# Designing a minibinder for a rubrerythrin-domain surface

Target, the rubrerythrin diiron-binding domain-containing protein from an unclassified Candidatus Omnitrophota: MNILDHAMQIEKEGEQIYREFATASPSEELSTVFNWLADAELRHFELFRSMKDQQFPALEESPLLENVVNVFQKIKENKDHNSFKSNKGDVYKRALSIEEKMAAFYNEKAEESDDANKKEIFKKIALEEKRHQHIIENIINLVNNPEIWIKEGKFREILDFYPL

Starting design, a 68-residue minibinder: MSIYFALFMLFLELAAGKPSSDTEDEFFDAMDRIADSGDEDDINEAISKIAEISGKSEDEIREMLEDA

The two are predicted to dock like this:
Amino acid sequence: MNILDHAMQIEKEGEQIYREFATASPSEELSTVFNWLADAELRHFELFRSMKDQQFPALEESPLLENVVNVFQKIKENKDHNSFKSNKGDVYKRALSIEEKMAAFYNEKAEESDDANKKEIFKKIALEEKRHQHIIENIINLVNNPEIWIKEGKFREILDFYPL
Amino acid sequence: MSIYFALFMLFLELAAGKPSSDTEDEFFDAMDRIADSGDEDDINEAISKIAEISGKSEDEIREMLEDA
């Protein structure tokens, strides 16, 4: 079994984790963001499946970061900010750790690849996992300390993780 | 979180950045069988290979899996 089969399995479980977060969240806004993260993991699964078949589809830029920023702006404008406080920060930290490990893993596989098409896909997926890290960090900060999160208003910084 | 996923994440934590080896290949062979059946013997083999790569005891690896 090759590494793409393992990557597919891991991305499928990553999707399921985010689906569970979406279902468990009392916030409609955070559920939407978690489902978008789950959708991104499913697209990675499908992309790895295409690579197994020696197919390398064009990698279109996702509107994920812009969409998430718009949701975060809506949350900031909602004056009932304490409704986002929860004890889920530690659960979400586990997802952050998973994203860090996945980004490092895919970067390593990109560096090991002699095939330019495979290398490009691994690099793009690793970058998307890094973007997911920043989204999750923002969610952790929001649910741990909503008042600080609103006051500092730094969630727009996630847009800085588009490549130059 | 499945045992497959937990073992994979633990491998990434403890073995990441090390040169490819026969032990790593044996780990992934065990993981392939775990994905198919989840056999306890294959899980124990995966734990043994993580322990060998990381220099930790198998008991340490089992404890880390329980904490995951």

Q: What chemical problem does this site pose?

A: The target offers a helical surface where greasy and charged side chains sit close together. Ile3, Ile10, Ile17, Ile98 and Phe105 invite apolar packing, while His6, Glu13 and Lys101 bring polarity and charge. The starting binder answers mainly with its first helix, where Tyr4, Phe5, Phe8, Met9 and Leu12 all touch the target. Phe28 and Asp32, on its second helix, reach the target's Ile3, His6 and Met1. A useful substitution has to suit its own patch without disturbing the others.

Q: How should the answers below be read?

A: Both the structures and the binding effects are computed, and no experiment has tested them. Each candidate is compared with the baseline, meaning the best design so far.

## 1. Positions 16, 30 and 68

Q: Is the combination of phenylalanine in place of Ala16, isoleucine in place of Ala30 and glutamine in place of Ala68 a neutral change as far as binding goes?

A: No, it's predicted to be beneficial, and all three substitutions join the baseline. None of the three alanines has a steady target contact. Phe16, in the loop after the first helix, now packs against the target's Phe105 and Glu108, while Gln68 only grazes Arg94 and Ile30 touches nothing steadily. The new aromatic surface at position 16 probably helps, but the three changes are not separated.

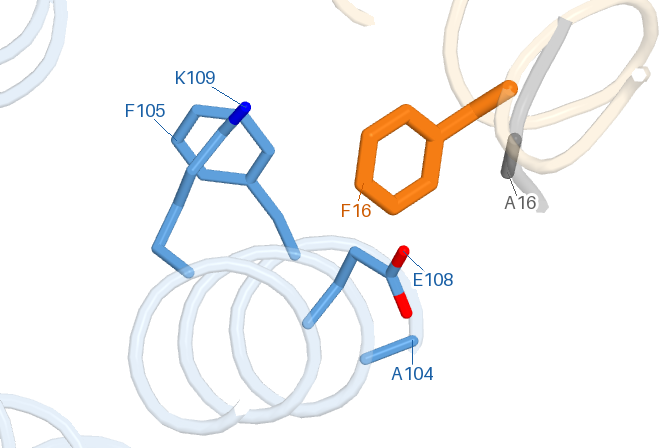
Close-up of phenylalanine in place of Ala16, with the old side chain gray, the new one orange and the target's Ala104, Phe105, Glu108 and Lys109 blue. The close-ups each come from a single predicted structure, whose polar contacts are dashed; the text goes by what most predictions agree on, which may be fewer bonds.

## 2. Positions 5 and 28

Q: Hypothetically, would leucine in place of both Phe5 and Phe28 make this binder worse at binding the target or better?

A: Neither better nor worse, by prediction, so the baseline stays. Phe5, on the first helix, packs against the target's Ile10, Glu13, Ile17 and Ile98; Leu5 keeps only Ile10 and Glu13. On the second helix, Leu28 keeps Ile3 and His6 but loses Phe105. Leucine is smaller yet still apolar, which may be why the loss of contacts costs so little.

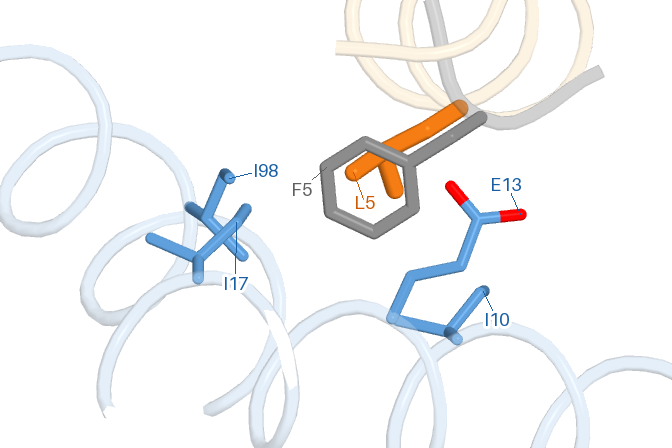
Close-up of leucine in place of Phe5, with the target's Ile10, Glu13, Ile17 and Ile98.

## 3. Positions 5, 32 and 68

Q: Is a candidate with tyrosine in place of Phe5, asparagine in place of Asp32 and glutamate in place of Gln68 likely to be harmful to binding?

A: Yes, likely very harmful according to the model, and the baseline is kept. The contacts hardly show why. Tyr5 packs on the same four target residues as Phe5, Asn32 keeps the hydrogen bonds to His6 and to the backbone of Met1, and Glu68 still only grazes Arg94. One possibility is that tyrosine's polar hydroxyl sits poorly in a largely apolar patch, but the trial does not isolate it.

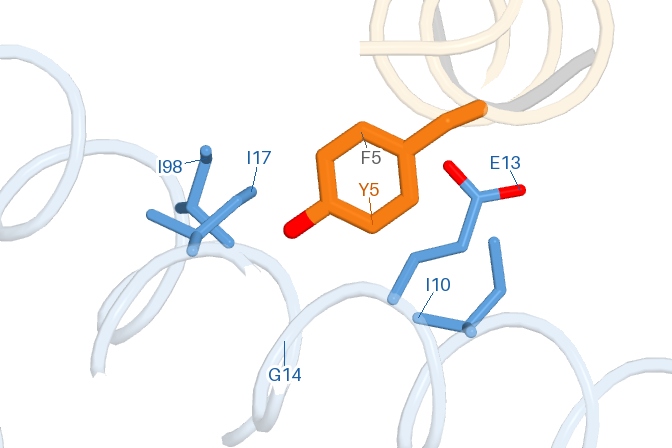
Close-up of tyrosine in place of Phe5, with the target's Ile10, Glu13, Gly14, Ile17 and Ile98.

## 4. Positions 8, 13 and 16

Q: How would methionine in place of Phe8, histidine in place of Glu13 and leucine in place of Phe16 together change the binder's engagement with the target?

A: They are predicted to weaken engagement severely, so the baseline is unchanged. In the baseline, Phe8 packs on the target's His6, Ile10 and Phe105, the binder's Glu13 forms a salt bridge with Lys101, and Phe16 covers Phe105 and Glu108. The altered binder has no dependable modelled pose, so its new contacts cannot be read. Losing two aromatic rings and an acidic partner for Lys101 may all contribute.

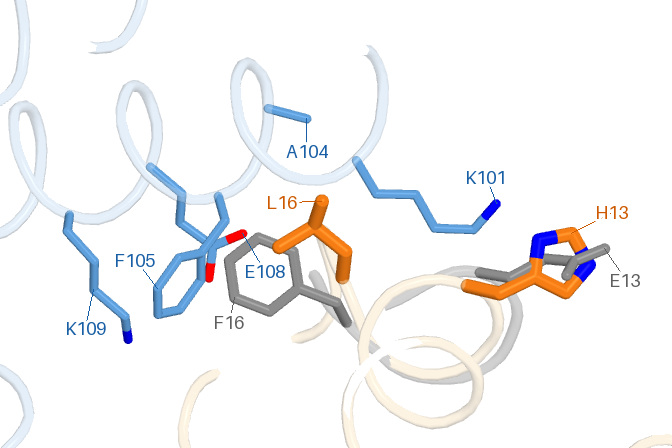
Close-up of leucine in place of Phe16 and histidine in place of Glu13, with the target's Lys101, Ala104, Phe105, Glu108 and Lys109.

## 5. Positions 5, 13 and 32

Q: Comment on whether tyrosine in place of Phe5, aspartate in place of Glu13 and glutamate in place of Asp32 favour or disfavour binding to the target.

A: Together they are predicted to disfavour it, and the baseline stands. Tyr5 again matches the packing of Phe5. Asp13 still packs on the target's Lys101 but loses the salt bridge, and Glu32 loses the hydrogen bond to His6 while keeping its contacts with Met1. The shorter acid at 13 may simply reach less well, though the blame cannot be divided among the three.

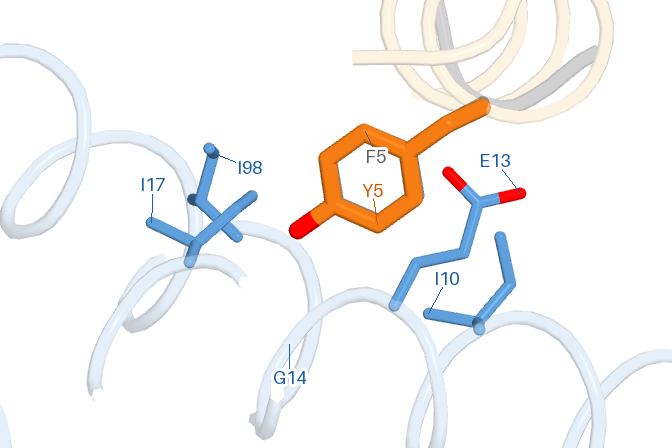
Close-up of tyrosine in place of Phe5, with the target's Ile10, Glu13, Gly14, Ile17 and Ile98.

## 6. Positions 21 and 35

Q: Should lysine in place of Ser21 and methionine in place of Ala35 go into the affinity-maturation round?

A: Yes; the pair seems to boost predicted binding, and both substitutions enter the baseline. They sit on the second helix. Ser21 touches nothing steadily, whereas Lys21 forms a salt bridge with the target's Glu112, despite having Lys109 nearby. Ala35 only brushes Met1, whereas Met35 packs on His6 and Gln9. Added charge pairing and added apolar surface are both plausible reasons, and the trial does not rank them. Asp32 gives up its contacts with Met1 but keeps its bond to His6.

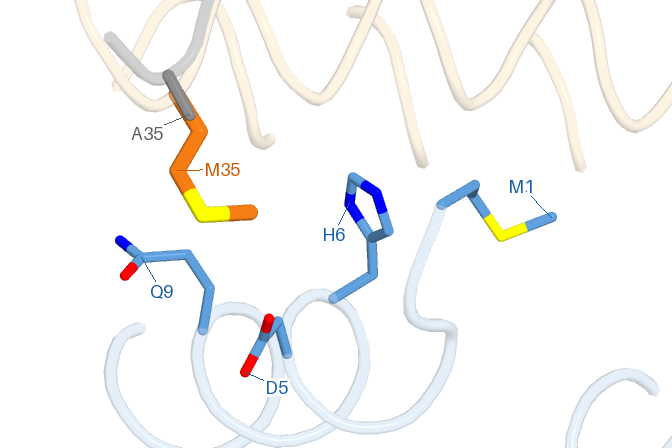
Close-up of methionine in place of Ala35, with the target's Met1, Asp5, His6 and Gln9.

## 7. Positions 41 and 43

Q: Is the pairing of glutamate in place of Asp41 with valine in place of Ile43 a neutral change as far as binding goes?

A: Yes, neutral by prediction, and the baseline does not move. Both residues lie on the third helix, and neither has a steady target contact before or after. The substitutions are also mild, one acid for another and one branched apolar side chain for a slightly smaller one, so little change at the interface is to be expected.

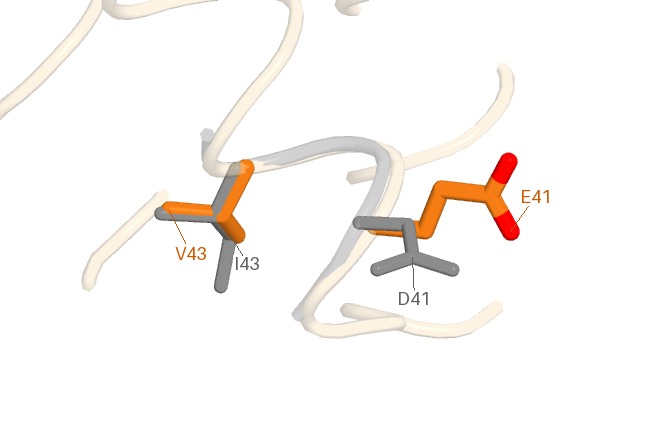
Close-up of glutamate in place of Asp41 and valine in place of Ile43, with no target residue close enough to be drawn.

## 8. Positions 8 and 16

Q: Hypothetically, would aspartate in place of Phe8 and tyrosine in place of Phe16 make this binder worse at binding the target or better?

A: Much worse, the prediction says, so the baseline remains. Phe8 normally packs on the target's His6, Ile10 and Phe105, and Phe16 on Phe105 and Glu108. The model finds no reliable pose for the altered binder. A charged aspartate is a poor substitute for an aromatic ring beside Ile10 and Phe105, which is a likely cause, but the effect of Tyr16 cannot be told apart from it.

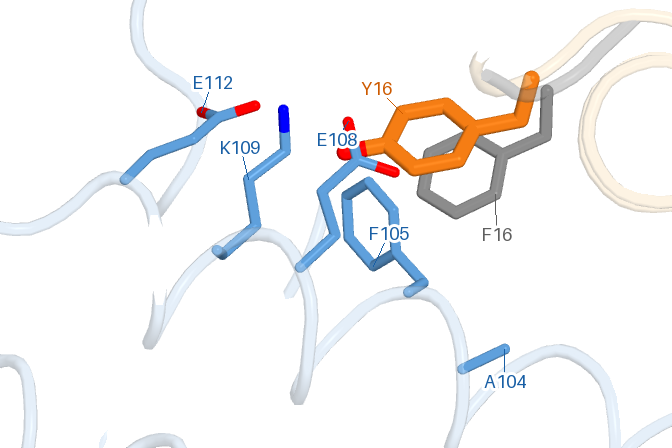
Close-up of tyrosine in place of Phe16, laid onto the earlier design's pose, with the target's Ala104, Phe105, Glu108, Lys109 and Glu112.

## 9. Positions 29, 44 and 64

Q: Is a candidate with glutamate in place of Asp29, serine in place of Asn44 and alanine in place of Met64 likely to be harmful to binding?

A: No, likely neutral in the model's view, and the baseline is retained. Asp29, on the second helix, has only a marginal contact with the target's Met1, which Glu29 gives up. Positions 44 and 64, on the third and fourth helices, have no steady contact with either side chain. With so little interface involved, a flat result is unsurprising.

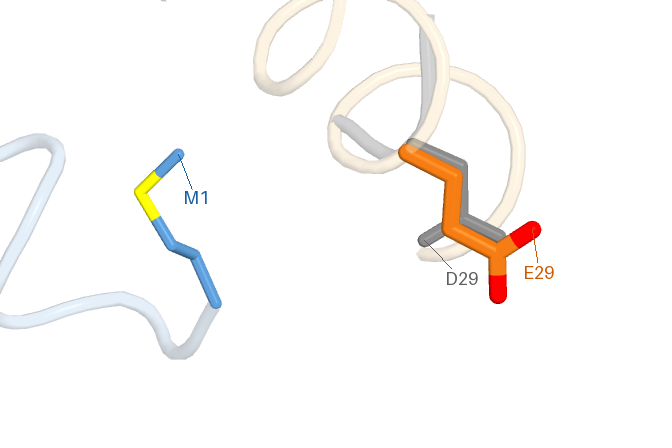
Close-up of glutamate in place of Asp29, with the target's Met1.

## 10. Positions 13, 38 and 67

Q: How would aspartate in place of Glu13, alanine in place of Gly38 and leucine in place of Asp67 change the binder's engagement with the target?

A: They are expected to leave engagement unchanged, and the baseline carries on as before. Asp13 still packs on the target's Lys101, though the salt bridge is gone. Positions 38 and 67 have no steady contact before or after. Aspartate keeps the negative charge near Lys101, which may be enough here.

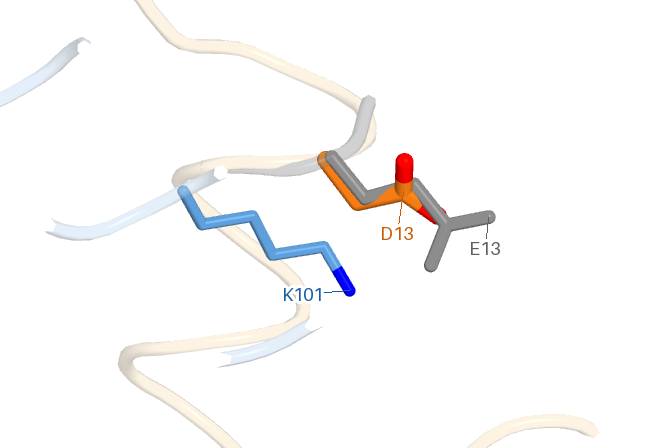
Close-up of aspartate in place of Glu13, with the target's Lys101.

## 11. Positions 5, 12 and 32

Q: Comment on whether glutamate in place of Phe5, isoleucine in place of Leu12 and alanine in place of Asp32 favour or disfavour binding to the target.

A: They strongly disfavour it, by prediction, and the baseline holds. Phe5 packs on the target's Ile10, Glu13, Ile17 and Ile98, Leu12 on Lys101 and Phe105, and Asp32 bonds to His6. No trustworthy pose emerges for the altered binder. Glu5 is the natural suspect, because it would bring negative charge to an apolar patch that already contains the target's Glu13, but the other two changes came with it.

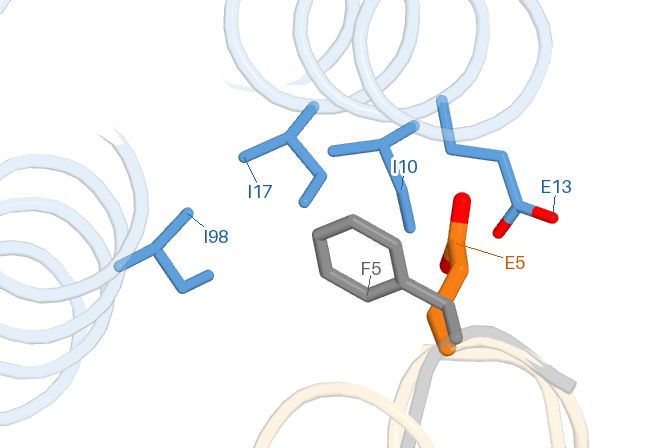
Close-up of glutamate in place of Phe5, laid onto the earlier design's pose, with the target's Ile10, Glu13, Ile17 and Ile98.

## 12. Positions 1, 29 and 31

Q: Should proline in place of Met1, glutamate in place of Asp29 and leucine in place of Met31 go into the affinity-maturation round?

A: Optional; predicted binding seems unaffected, and the baseline is not replaced. All three positions sit at the edge of the interface. The binder's Met1 grazes the target's Glu13 and Arg94, and Pro1 grazes only Glu13. Glu29 loses a faint touch on the target's Met1, and Leu31 brushes His6 just as Met31 does. Such marginal contacts probably carry little weight.

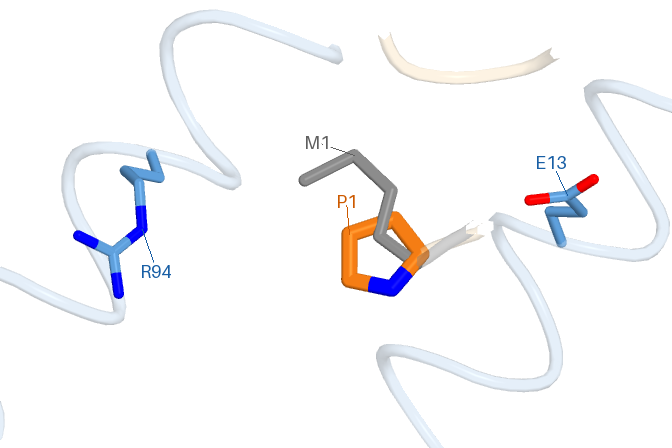
Close-up of proline in place of the binder's Met1, with the target's Glu13 and Arg94.

## 13. Positions 12, 13 and 32

Q: Is the combination of valine in place of Leu12, arginine in place of Glu13 and leucine in place of Asp32 a neutral change as far as binding goes?

A: No, it's predicted to be highly detrimental, and the baseline stays put. The binder's Glu13 pairs with the target's Lys101, which Leu12 also packs against, and Asp32 bonds to His6. The modelled pose is too uncertain to show what replaces these contacts. Arg13 would set positive charge near Lys101, a likely source of repulsion, though its share of the loss is unknown.

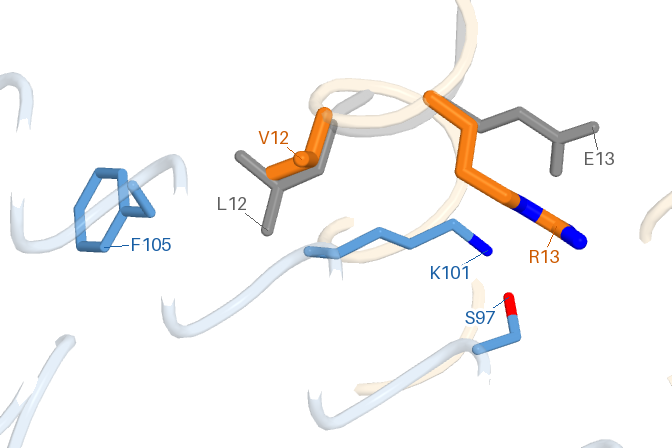
Close-up of valine in place of Leu12 and arginine in place of Glu13, laid onto the earlier design's pose, with the target's Ser97, Lys101 and Phe105.

## 14. Positions 29, 32 and 68

Q: Hypothetically, would lysine in place of Asp29, alanine in place of Asp32 and arginine in place of Gln68 make this binder worse at binding the target or better?

A: Neither, according to the prediction, so the baseline is unaltered. Ala32 loses the hydrogen bond to the target's His6 but packs on Met1. Arg68 keeps the bond that position 68 makes to Arg94, which comes from the binder's backbone and so need not depend on the side chain. Lys29 has no steady contact. The bond from Asp32 may therefore be worth little, unless another change compensates for it.

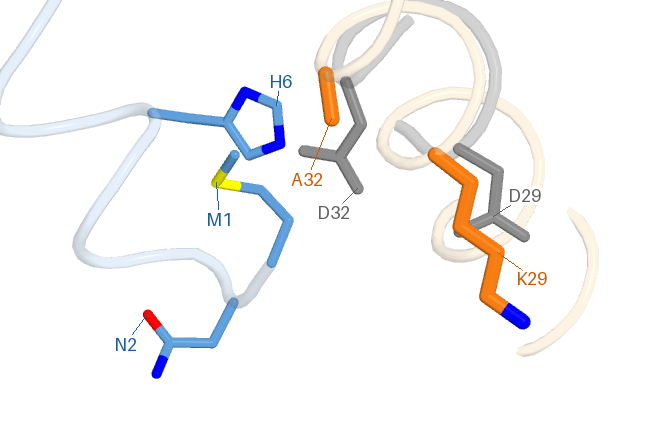
Close-up of alanine in place of Asp32 and lysine in place of Asp29, with the target's Met1, Asn2 and His6.

## 15. Positions 13 and 19

Q: Is aspartate in place of Glu13, together with alanine in place of Pro19, likely to be harmful to binding?

A: No, likely neutral as modelled, and the baseline continues. Asp13 packs on the target's Lys101 without the salt bridge, and position 19, in a loop, has no steady contact with either residue. The retained negative charge near Lys101 is again a reasonable explanation.

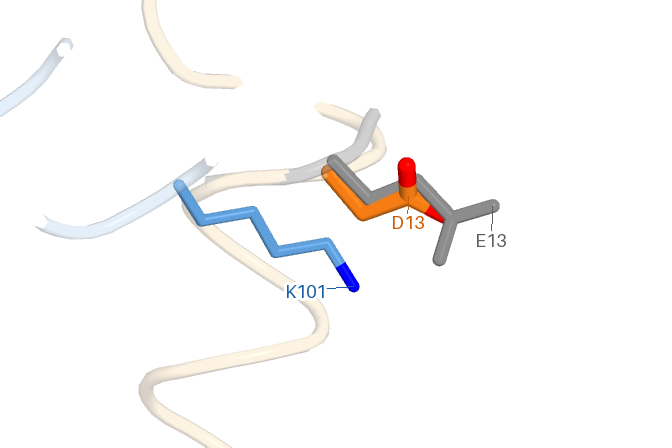
Close-up of aspartate in place of Glu13, with the target's Lys101.

## 16. Positions 13, 16 and 23

Q: How would aspartate in place of Glu13, leucine in place of Phe16 and aspartate in place of Thr23 change the binder's engagement with the target?

A: The model expects them to leave engagement unchanged, and the baseline is kept. Leu16 packs on the target's Phe105 and Glu108, as Phe16 does, and adds Ala104. Asp13 keeps its packing on Lys101 but not the salt bridge, and position 23 stays clear of the target. Apolar bulk at 16 may matter more than an aromatic ring.

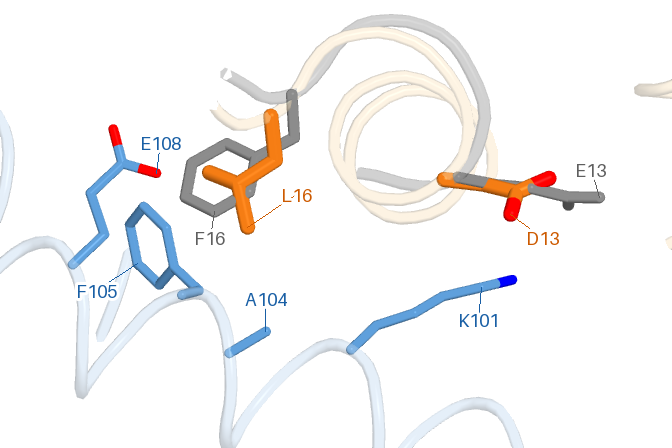
Close-up of leucine in place of Phe16 and aspartate in place of Glu13, with the target's Lys101, Ala104, Phe105 and Glu108.

## 17. Positions 8 and 24

Q: Comment on whether leucine in place of Phe8 and methionine in place of Glu24 favour or disfavour binding to the target.

A: The pair is predicted to disfavour binding strongly, so the baseline stands. Leu8 packs only on the target's Ile10, losing His6 and Phe105. On the second helix, Met24 gives up the salt bridge that Glu24 makes with Lys109, although it also removes a negative charge lying close to Glu108 and Glu112. Phe16 loses its packing too. Leucine's smaller size may leave the patch underfilled, but the lost salt bridge is an equally open explanation.

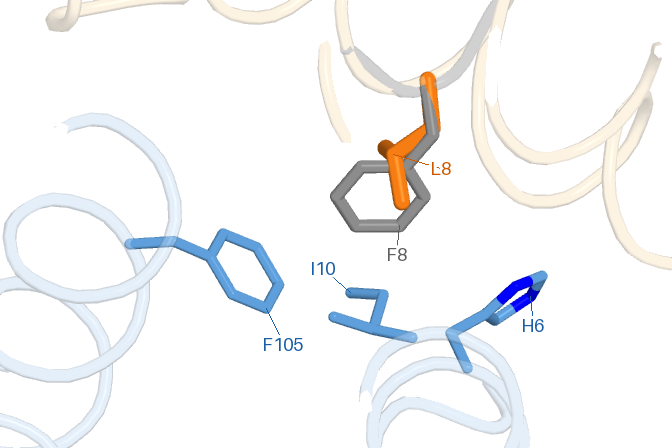
Close-up of leucine in place of Phe8, with the target's His6, Ile10 and Phe105.

## 18. Positions 29 and 43

Q: Should glutamate in place of Asp29 and valine in place of Ile43 go into the affinity-maturation round?

A: Optional; binding seems unaffected in the prediction, and the baseline is unchanged. Glu29 brushes the target's Met1 as faintly as Asp29 does, and position 43 has no steady contact with either residue. Both substitutions preserve the character of the side chain, at places where the target is barely involved.

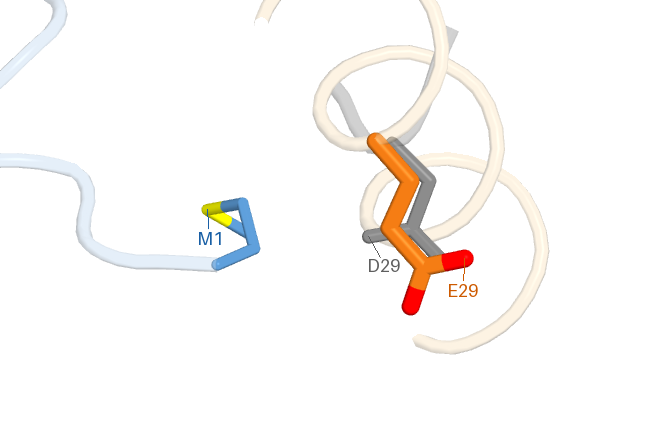
Close-up of glutamate in place of Asp29, with the target's Met1.

## What this target wants from a binder

Q: Which design is the overall best?

A: It is the sixth candidate, which carries Phe16, Lys21, Ile30, Met35 and Gln68 and is predicted to bind far better than the starting design.

Final design: MSIYFALFMLFLELAFGKPSKDTEDEFFDIMDRIMDSGDEDDINEAISKIAEISGKSEDEIREMLEDQ

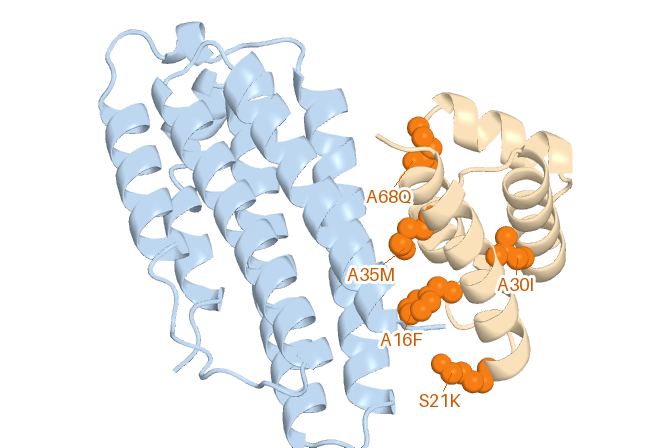
The whole final complex, with the target pale blue, the binder pale orange and the side chains that differ from the start shown as orange spheres.

Q: What do the predictions favor at each position?

A: They favor an apolar face on the first helix. Position 5 tolerates leucine as well as phenylalanine, while both candidates with tyrosine and the one with glutamate fare worse, always in company. Position 8 looks best as phenylalanine, since methionine, aspartate and leucine each appear in a heavily losing combination. Leu12 is worth keeping, though its alternatives were never tested alone. At position 16, phenylalanine arrives with a gain and leucine can stand in for it.

Around that face, charge should complement the target. An acid at position 13 suits Lys101, and aspartate usually serves as well as glutamate; histidine and arginine appear only in heavily losing sets. Lys21 can pair with Glu112 and Glu24 with Lys109, while Met35 adds packing on His6 and Gln9. Asp32 seems dispensable in one combination, so its bond to His6 is a weak guide.

The things to avoid are charge in the apolar patch, positive charge beside Lys101, and effort spent on positions such as 29, 41, 43 and 44, where substitutions are predicted to change little. Because most substitutions were tested together, these are leanings to test one at a time.